The target is the probable Brix domain-containing ribosomal biogenesis protein of Staphylothermus marinus. Its site combines a helical surface of hydrophobic and charged side chains with a neighboring loop. The binder is a 69-residue minibinder that faces this site with two helices.

Target sequence: MTHLLITTSRKPNQRTRSFAKDLASVLPDAFKINRGKKTLLELGLECFRHRSNYLFIIGERKGNPSIIRIYRLDKKAEYPLLKQILVFKISSVKLSREIHSSRIYGIDYMWINYDKCLTDNCFHIADLFIDIYRDRISKENYSIMLYLEEEDGVVFFKIYSRLGKICGPLFKINGVKKLDREV

Starting binder sequence: QPLSEEEQEKIEQEMLRLMLALDRINKIRERSPGGSLSPETERRRKALRRRFRELLRRLFGGDSSDDDQ

The predicted pose of the binder on its target:
């Protein structure tokens, strides 16, 4: 069962593809698919095939990943209808290879540390991952920890192994837009 | 009995056509005051939904002995 499907906008550059792959590699049961020419309806069917209720679409600007559009399958819809629920605006990205981050295998449980959240933006990020991974959260048994640290309205998104080593990409989120009332 | 890859592809293509039709109807409903549909459009929606659910069951419900427990 895939908890999260990750793809890109159409015709992504290599940096955007790498960011999507890096992010998928450090989250429990996350799977990256190629965007190709798929429409949003086709992506909804892909989510159903992979048994995922959530989809990230990573977009770029000027050659850099700059936005994550977050979709959830609408429980009330009669078909796999994706509804956009959140948008993250990304101000910077460091790929796994750029920071020599650790590889991690067999990710089953995670911990989410949001003790340093100050604004609604940071809490919305934490809430999203709690909703995606509700059945995978364990402080006792986690293999990765999502650490959210906020400074001057910018949220630093970091993944650590249980041994305290940085994993996957690092990125900064400088804006969160909640698209509520879609349900 | 498992479906062949060719059978799965045919069912998926039909499901996509049905999803497109349902999505068009859903957009009409969202734009309508009060979120209503004409009786004719409502009958068409129900027929499309029924067909989609049938194909969904064939594609995912026919794989094997089930592990939904």
């Amino acid at each position: 069962m895939t908890h999260l499907l990750i793809t890109t906008s159409r015709k992504p550059n290599q940096r955007t593809r790498s960011f999507a792959k890096d992010l998928a590699s450090v989250l429990p049961d996350a799977f990256k698919i190629n965007r190709g020419k798929k429409t949003l309806l086709e992506l909804g069917l892909e989510c159903f095939r992979h048994r995922s209720n959530y989809l990230f679409i990573i977009g770029e600007r000027k050659g850099n990943p700059s936005i994550i559009r977050i979709y959830r399958l609408d429980k009330k819809a009669e078909y796999p209808l994706l509804k956009q629920i959140l948008v993250f605006k990304i101000s910077s990205v460091k790929l796994s290879r750029e920071i020599h981050s650790s590889r991690i295998y067999g990710i089953d449980y995670m911990w989410i540390n949001y003790d340093k959240c100050l604004t609604d933006n940071c809490f919305h990020i934490a809430d999203l991952f709690i909703d995606i991974y509700r059945d995978r959260i364990s402080k006792e048994n986690y293999s990765i920890m999502l650490y959210l640290e906020e400074e001057d309205g910018v949220v630093f998104f970091k993944i650590y192994s249980r041994l305290g080593k940085i994993c996957g990409p690092l990125f900064k989120i400088n804006g969160v837009k909640k698209l509520d009332r879609e349900v | 009995q498992p479906l062949s890859e060719e059978e799965q592809e045919k069912i998926e293509q039909e499901m996509l056509r049905l999803m497109l039709a349902l999505d068009r109807i859903n957009k009409i409903r969202e734009r309508s005051p009060g979120g209503s549909l004409s009786p004719e459009t409502e009958r068409r929606r129900k027929a499309l939904r029924r067909r989609f659910r049938e194909l969904l069951r064939r594609l995912f419900g026919g794989d094997s002995s089930d592990d939904d427990q």

All structures and effects on binding described here are computed, not measured. Each variant is compared with the parent sequence, the best design up to that point. Residues belong to the binder unless assigned to the target.

## Variant 1

Problem: What does E12→N + M19→F do in helix 1?

Solution: Predicted binding is much weaker, so the parent sequence stays. Originally, E12 forms a salt bridge with target R49, and M19 nestles among target L41, L45, Y79 and P80. The variant has no reliable pose. A rigid ring may fit this hollow less well than flexible methionine, but neither replacement is tested alone.

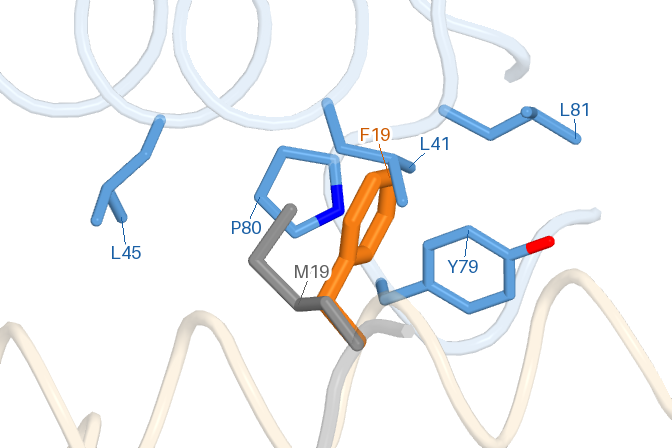
M19→F, overlaid on the parent's pose near target L41, L45, Y79, P80 and L81, with the old side chain gray, the new one orange and target residues blue. Throughout, dashed lines are the polar contacts of just the one model drawn; some don't hold up in repeat predictions, and the text doesn't count them.

## Variant 2

Problem: How does L16→H + R45→V, one replacement in each helix, fare?

Solution: The pair is predicted to be severely damaging and is dropped. In the parent sequence, L16 lies against target E42 and L45, while R45 pairs with target E78. The variant cannot be placed with confidence. Added polarity at 16, lost charge at 45, or both could be responsible.

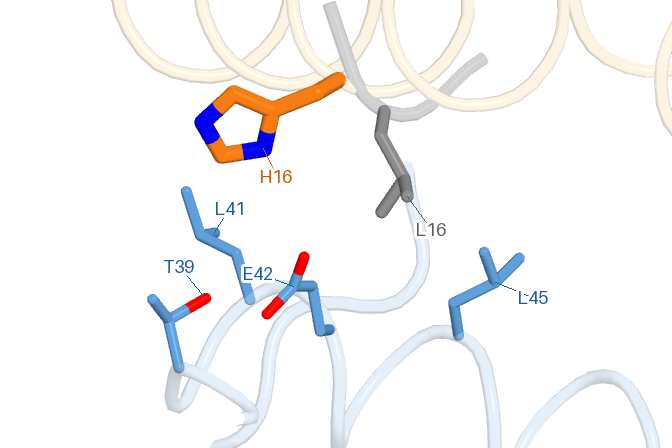
L16→H beside target T39, L41, E42 and L45.

## Variant 3

Problem: What follows from L59→Y in helix 2?

Solution: Predicted binding is stronger, and Y59 is carried forward. Leucine has no consistent contact here, whereas tyrosine grazes target R49. Its longer reach may help, though so light a contact hardly explains the gain.

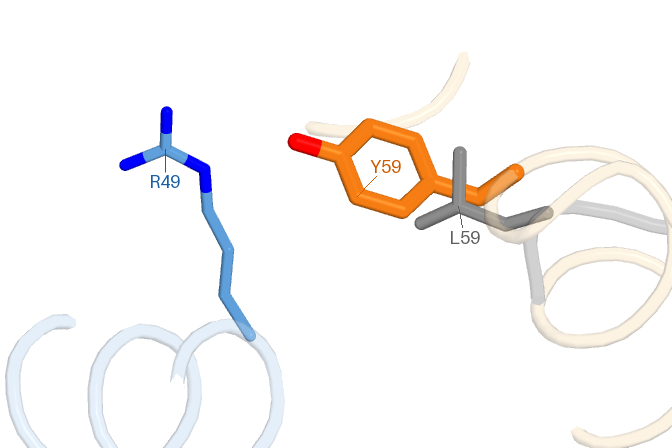
L59→Y beside target R49.

## Variant 4

Problem: What is the effect of R45→K in helix 2?

Solution: Predicted binding becomes far weaker, and arginine stays. R45 rests against target E78 and forms a salt bridge with it; with lysine, no dependable pose emerges. Since both are positive, arginine's reach or its flat, hydrogen-bonding guanidinium group probably matters beyond charge.

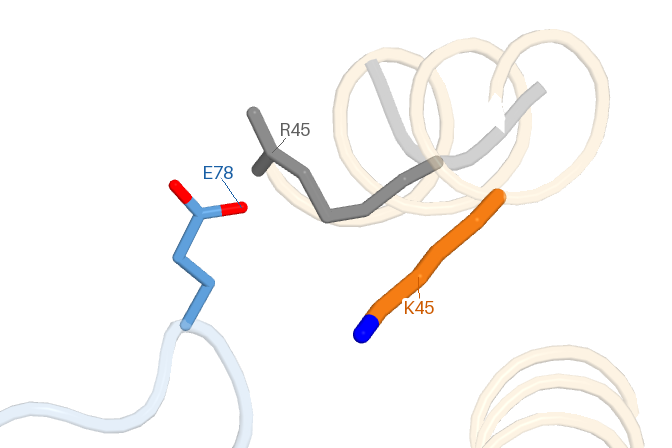
R45→K beside target E78.

## Variant 5

Problem: How does the design respond to E12→A in helix 1?

Solution: Alanine is predicted to be tolerated, without gain, and is not adopted. In this parent sequence E12 only brushes target L45, as does alanine. Elsewhere, L16 gains contact with target L41 and Y59 with target R49. The glutamate's charge appears dispensable.

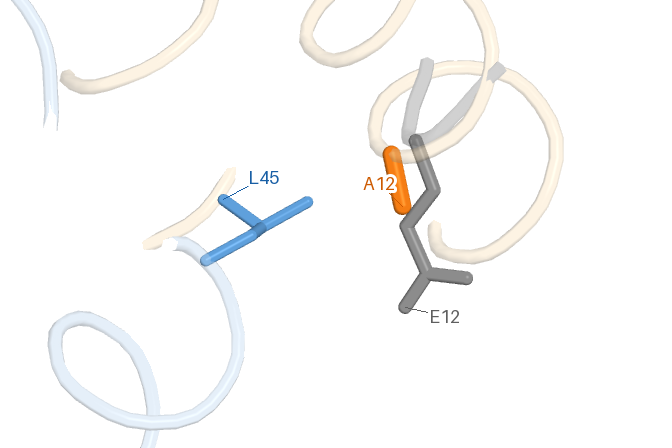
E12→A beside target L45.

## Variant 6

Problem: What happens with D23→F in helix 1?

Solution: This replacement is predicted to be highly damaging and is discarded. D23 touches target L41 and Y79 and hydrogen-bonds to the tyrosine. The variant's placement is uncertain, but phenylalanine's side chain cannot make that bond and may be too bulky.

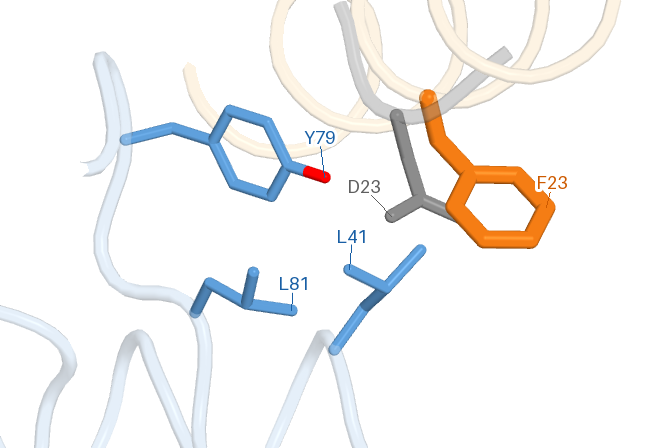
D23→F near target L41, Y79 and L81.

## Variant 7

Problem: What does D23→H do at the same position?

Solution: Predicted binding is essentially unchanged, so D23 remains. Histidine preserves the contacts with target L41 and Y79, including the hydrogen bond, although M19 loses touch with target Y79 and E30 loses a salt bridge to target K83. The contrast with phenylalanine suggests that a ring is acceptable if it can hydrogen-bond.

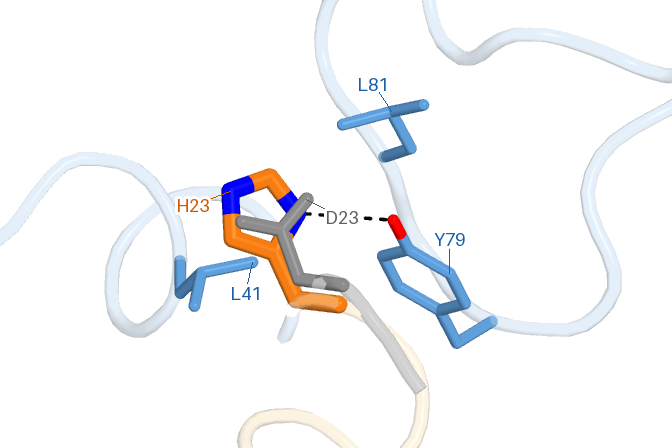
D23→H near target L41, Y79 and L81.

## Variant 8

Problem: What comes of M15→P + L16→F, neighbors in helix 1?

Solution: Much weaker binding is predicted, and neither is kept. In the parent sequence, M15 skims target L45 and L16 sits against target E42 and L45. The variant yields no trustworthy pose. Proline, lacking a backbone amide hydrogen, may disrupt the helix, although crowding by phenylalanine is also possible.

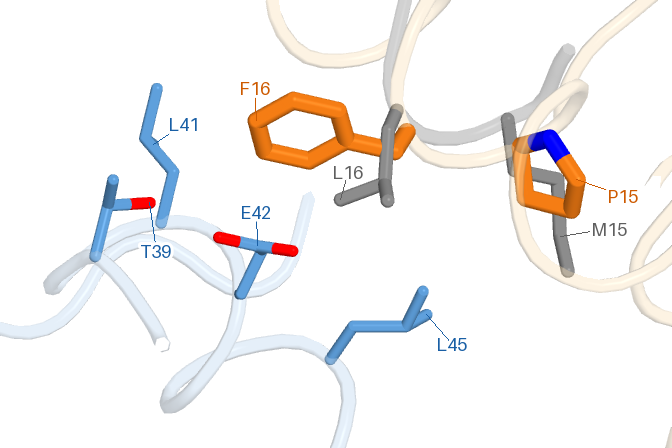
M15→P + L16→F near target T39, L41, E42 and L45.

## Variant 9

Problem: How does R24→K in helix 1 compare?

Solution: It is predicted to be neutral, and the parent sequence stands. Neither side chain makes lasting contact with the target, which probably explains the indifference. New contacts from Y59 to target R49 and F60 to target F48 bring no evident benefit.

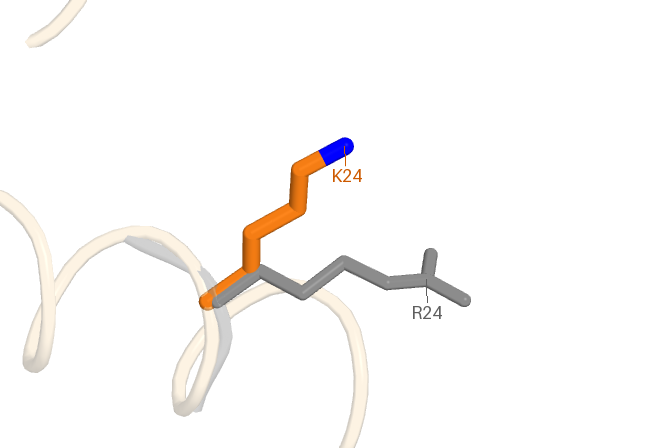
R24→K, with no target residue close enough to draw.

## Variant 10

Problem: What is the result of N26→R in helix 1?

Solution: Arginine is predicted to be advantageous and joins the parent sequence. Asparagine scarcely reaches target Y79 and L81; the longer arginine hydrogen-bonds to the first and lies against the second. Y59 also settles against target R49. These gains plausibly outweigh the loss of E30's salt bridge to target K83.

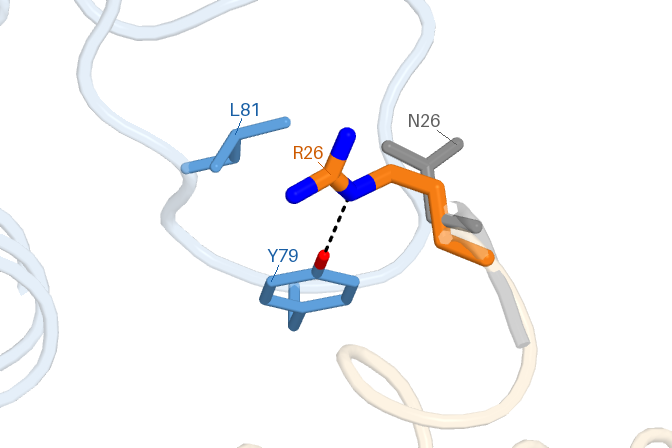
N26→R beside target Y79 and L81.

## Variant 11

Problem: What does F60→D do in helix 2?

Solution: Predicted binding holds level, and F60 stays. Phenylalanine leans on target R51, whereas aspartate forms a salt bridge with that arginine and contacts target F48. One kind of interaction seems to compensate for the other.

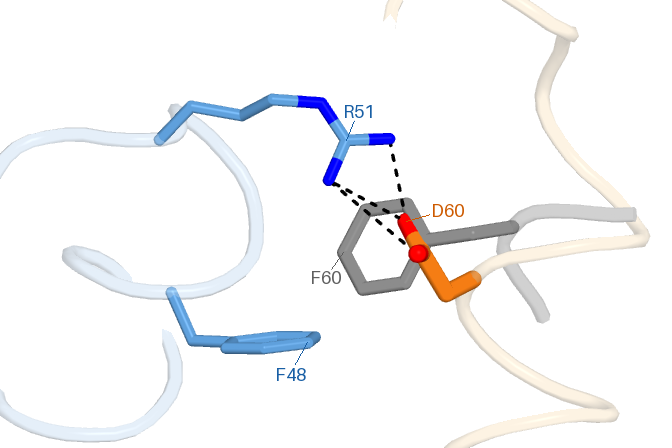
F60→D near target F48 and R51.

## Variant 12

Problem: How does D23→E + R45→E, spanning both helices, turn out?

Solution: Predicted binding is far weaker, and the pair is rejected. E23 still touches target L41 but loses target Y79 and its hydrogen bond. E45 has no stable contact, plausibly because target E78 repels it. R26 also lets go of target Y79 and L81, and binder R49 no longer lies against target E78. A new salt bridge from R53 to target E78 and contact between F60 and target F48 do not compensate. Each replacement's share is unknown.

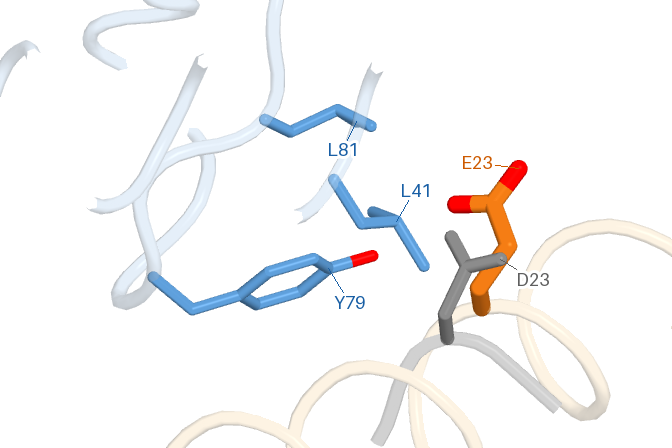
D23→E near target L41, Y79 and L81.

## Variant 13

Problem: What follows from F60→L in helix 2?

Solution: Leucine is predicted to be tolerated but no better, leaving the parent sequence unchanged. It trades phenylalanine's contact with target R51 for glancing contacts with target F48, R49 and R51. Position 60 apparently does not need an aromatic ring.

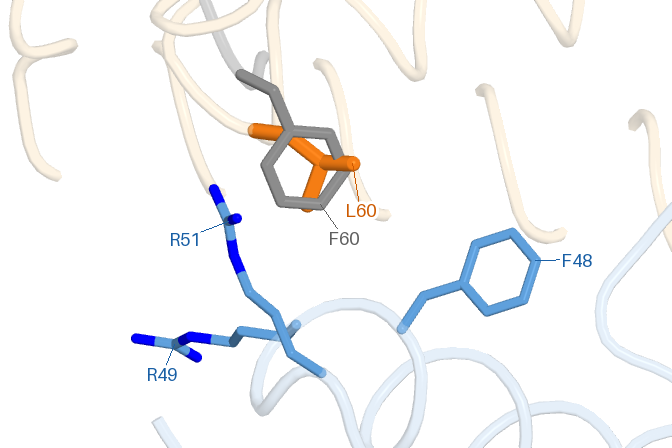
F60→L near target F48, R49 and R51.

## Variant 14

Problem: What is the effect of L20→V + R49→A, in helices 1 and 2 respectively?

Solution: Stronger binding is predicted, and both are carried forward. Valine has only a faint version of leucine's contact with target L41. Alanine still touches target E78 but gives up the salt bridge, and R45 sits less snugly against that glutamate. Y59 switches from resting on target R49 to hydrogen-bonding with it. These mostly diminished contacts do not readily explain the gain, and neither replacement can be credited alone.

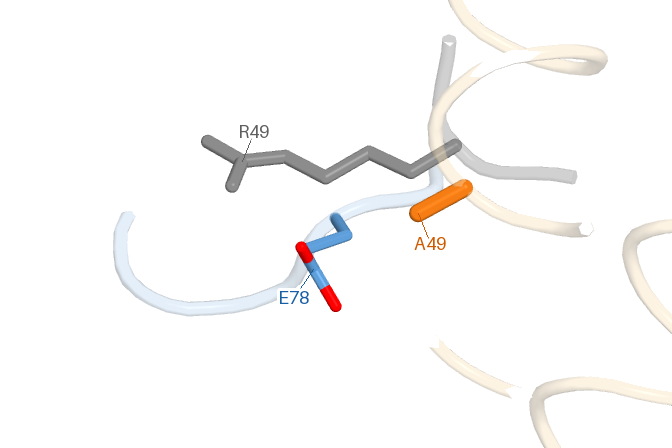
Binder R49→A beside target E78.

## Variant 15

Problem: How does L56→K in helix 2 fare?

Solution: The replacement is predicted to be advantageous and is kept. Lysine contacts target F48 as leucine does, presumably through its hydrocarbon stem. Elsewhere, E12 gains contact with target R49, M15 with target F48 and L16 with target L41, while L16 leaves target L45 and F60 leaves target R49. The benefit may come from this resettling, since the local contact does not account for it.

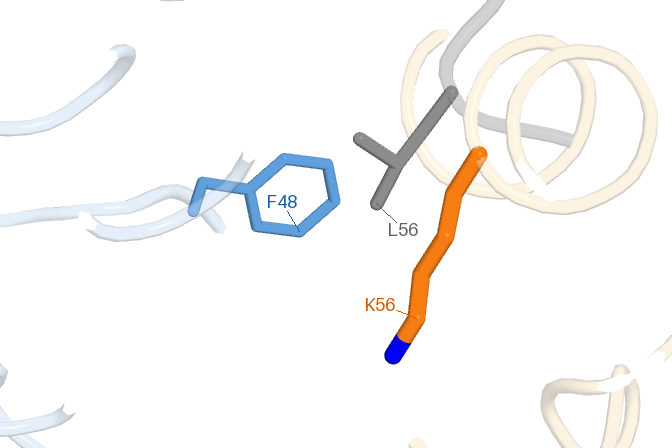
L56→K beside target F48.

## Variant 16

Problem: What happens with E12→L + F60→N, in helices 1 and 2 respectively?

Solution: Predicted binding is stronger, and both enter the parent sequence. Beforehand, E12 forms a salt bridge with target R49. Leucine instead spreads across target L45, F48 and R49, while E9 takes over the bridge. N60 only skims target F48 and R51, which phenylalanine contacts more fully. Y59 shifts from target R49 to target F48, losing its hydrogen bond, and F52 leaves target F48. Better hydrophobic coverage at 12 is a plausible explanation, but the replacements are not separated.

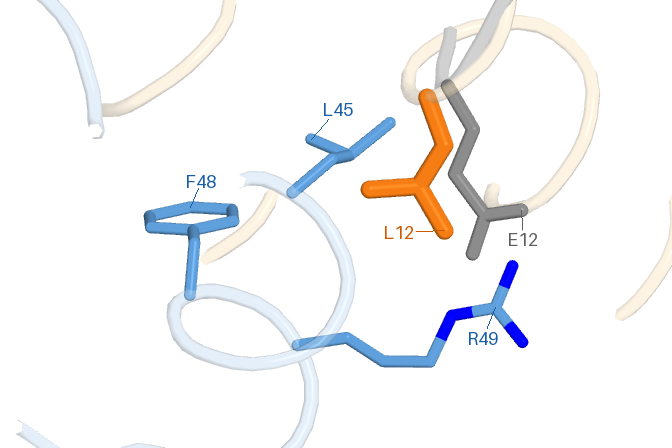
E12→L near target L45, F48 and R49.

## The resulting design

Variant 16 is the best overall, with predicted binding far stronger than at the start. It carries E12→L + L20→V + N26→R + R49→A + L56→K + L59→Y + F60→N.

Final binder sequence: QPLSEEEQEKILQEMLRLMVALDRIRKIRERSPGGSLSPETERRRKALARRFRELKRRYNGGDSSDDDQ

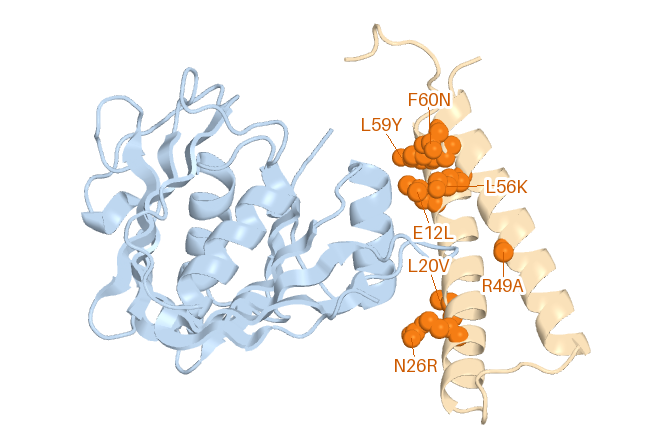
The whole final complex, with the target pale blue, the binder pale orange and side chains that differ from the start as orange spheres.

Against the target's helical surface, the predictions favor hydrophobic coverage. L12, M15, L16 and M19 together cover target L41, L45 and F48, with K56 and Y59 also meeting that phenylalanine. At the edge, acidic E9 pairs with target R49.

Along the target's loop, they favor nonpolar contact combined with specific polar partners. M19, L22 and F52 surround target Y79, which also takes hydrogen bonds from aspartate or histidine at 23 and arginine at 26. Target E78 is best served by arginine at 45, whereas the salt bridge from binder position 49 is expendable. Positions 24 and 60 accept the substitutes tried.

The predictions disfavor lysine at 45 and phenylalanine at 23. Valine or glutamate at 45, glutamate at 23, proline at 15, rings at 16 or 19 and asparagine at 12 also warrant caution, though each appears only within a pair predicted to be damaging.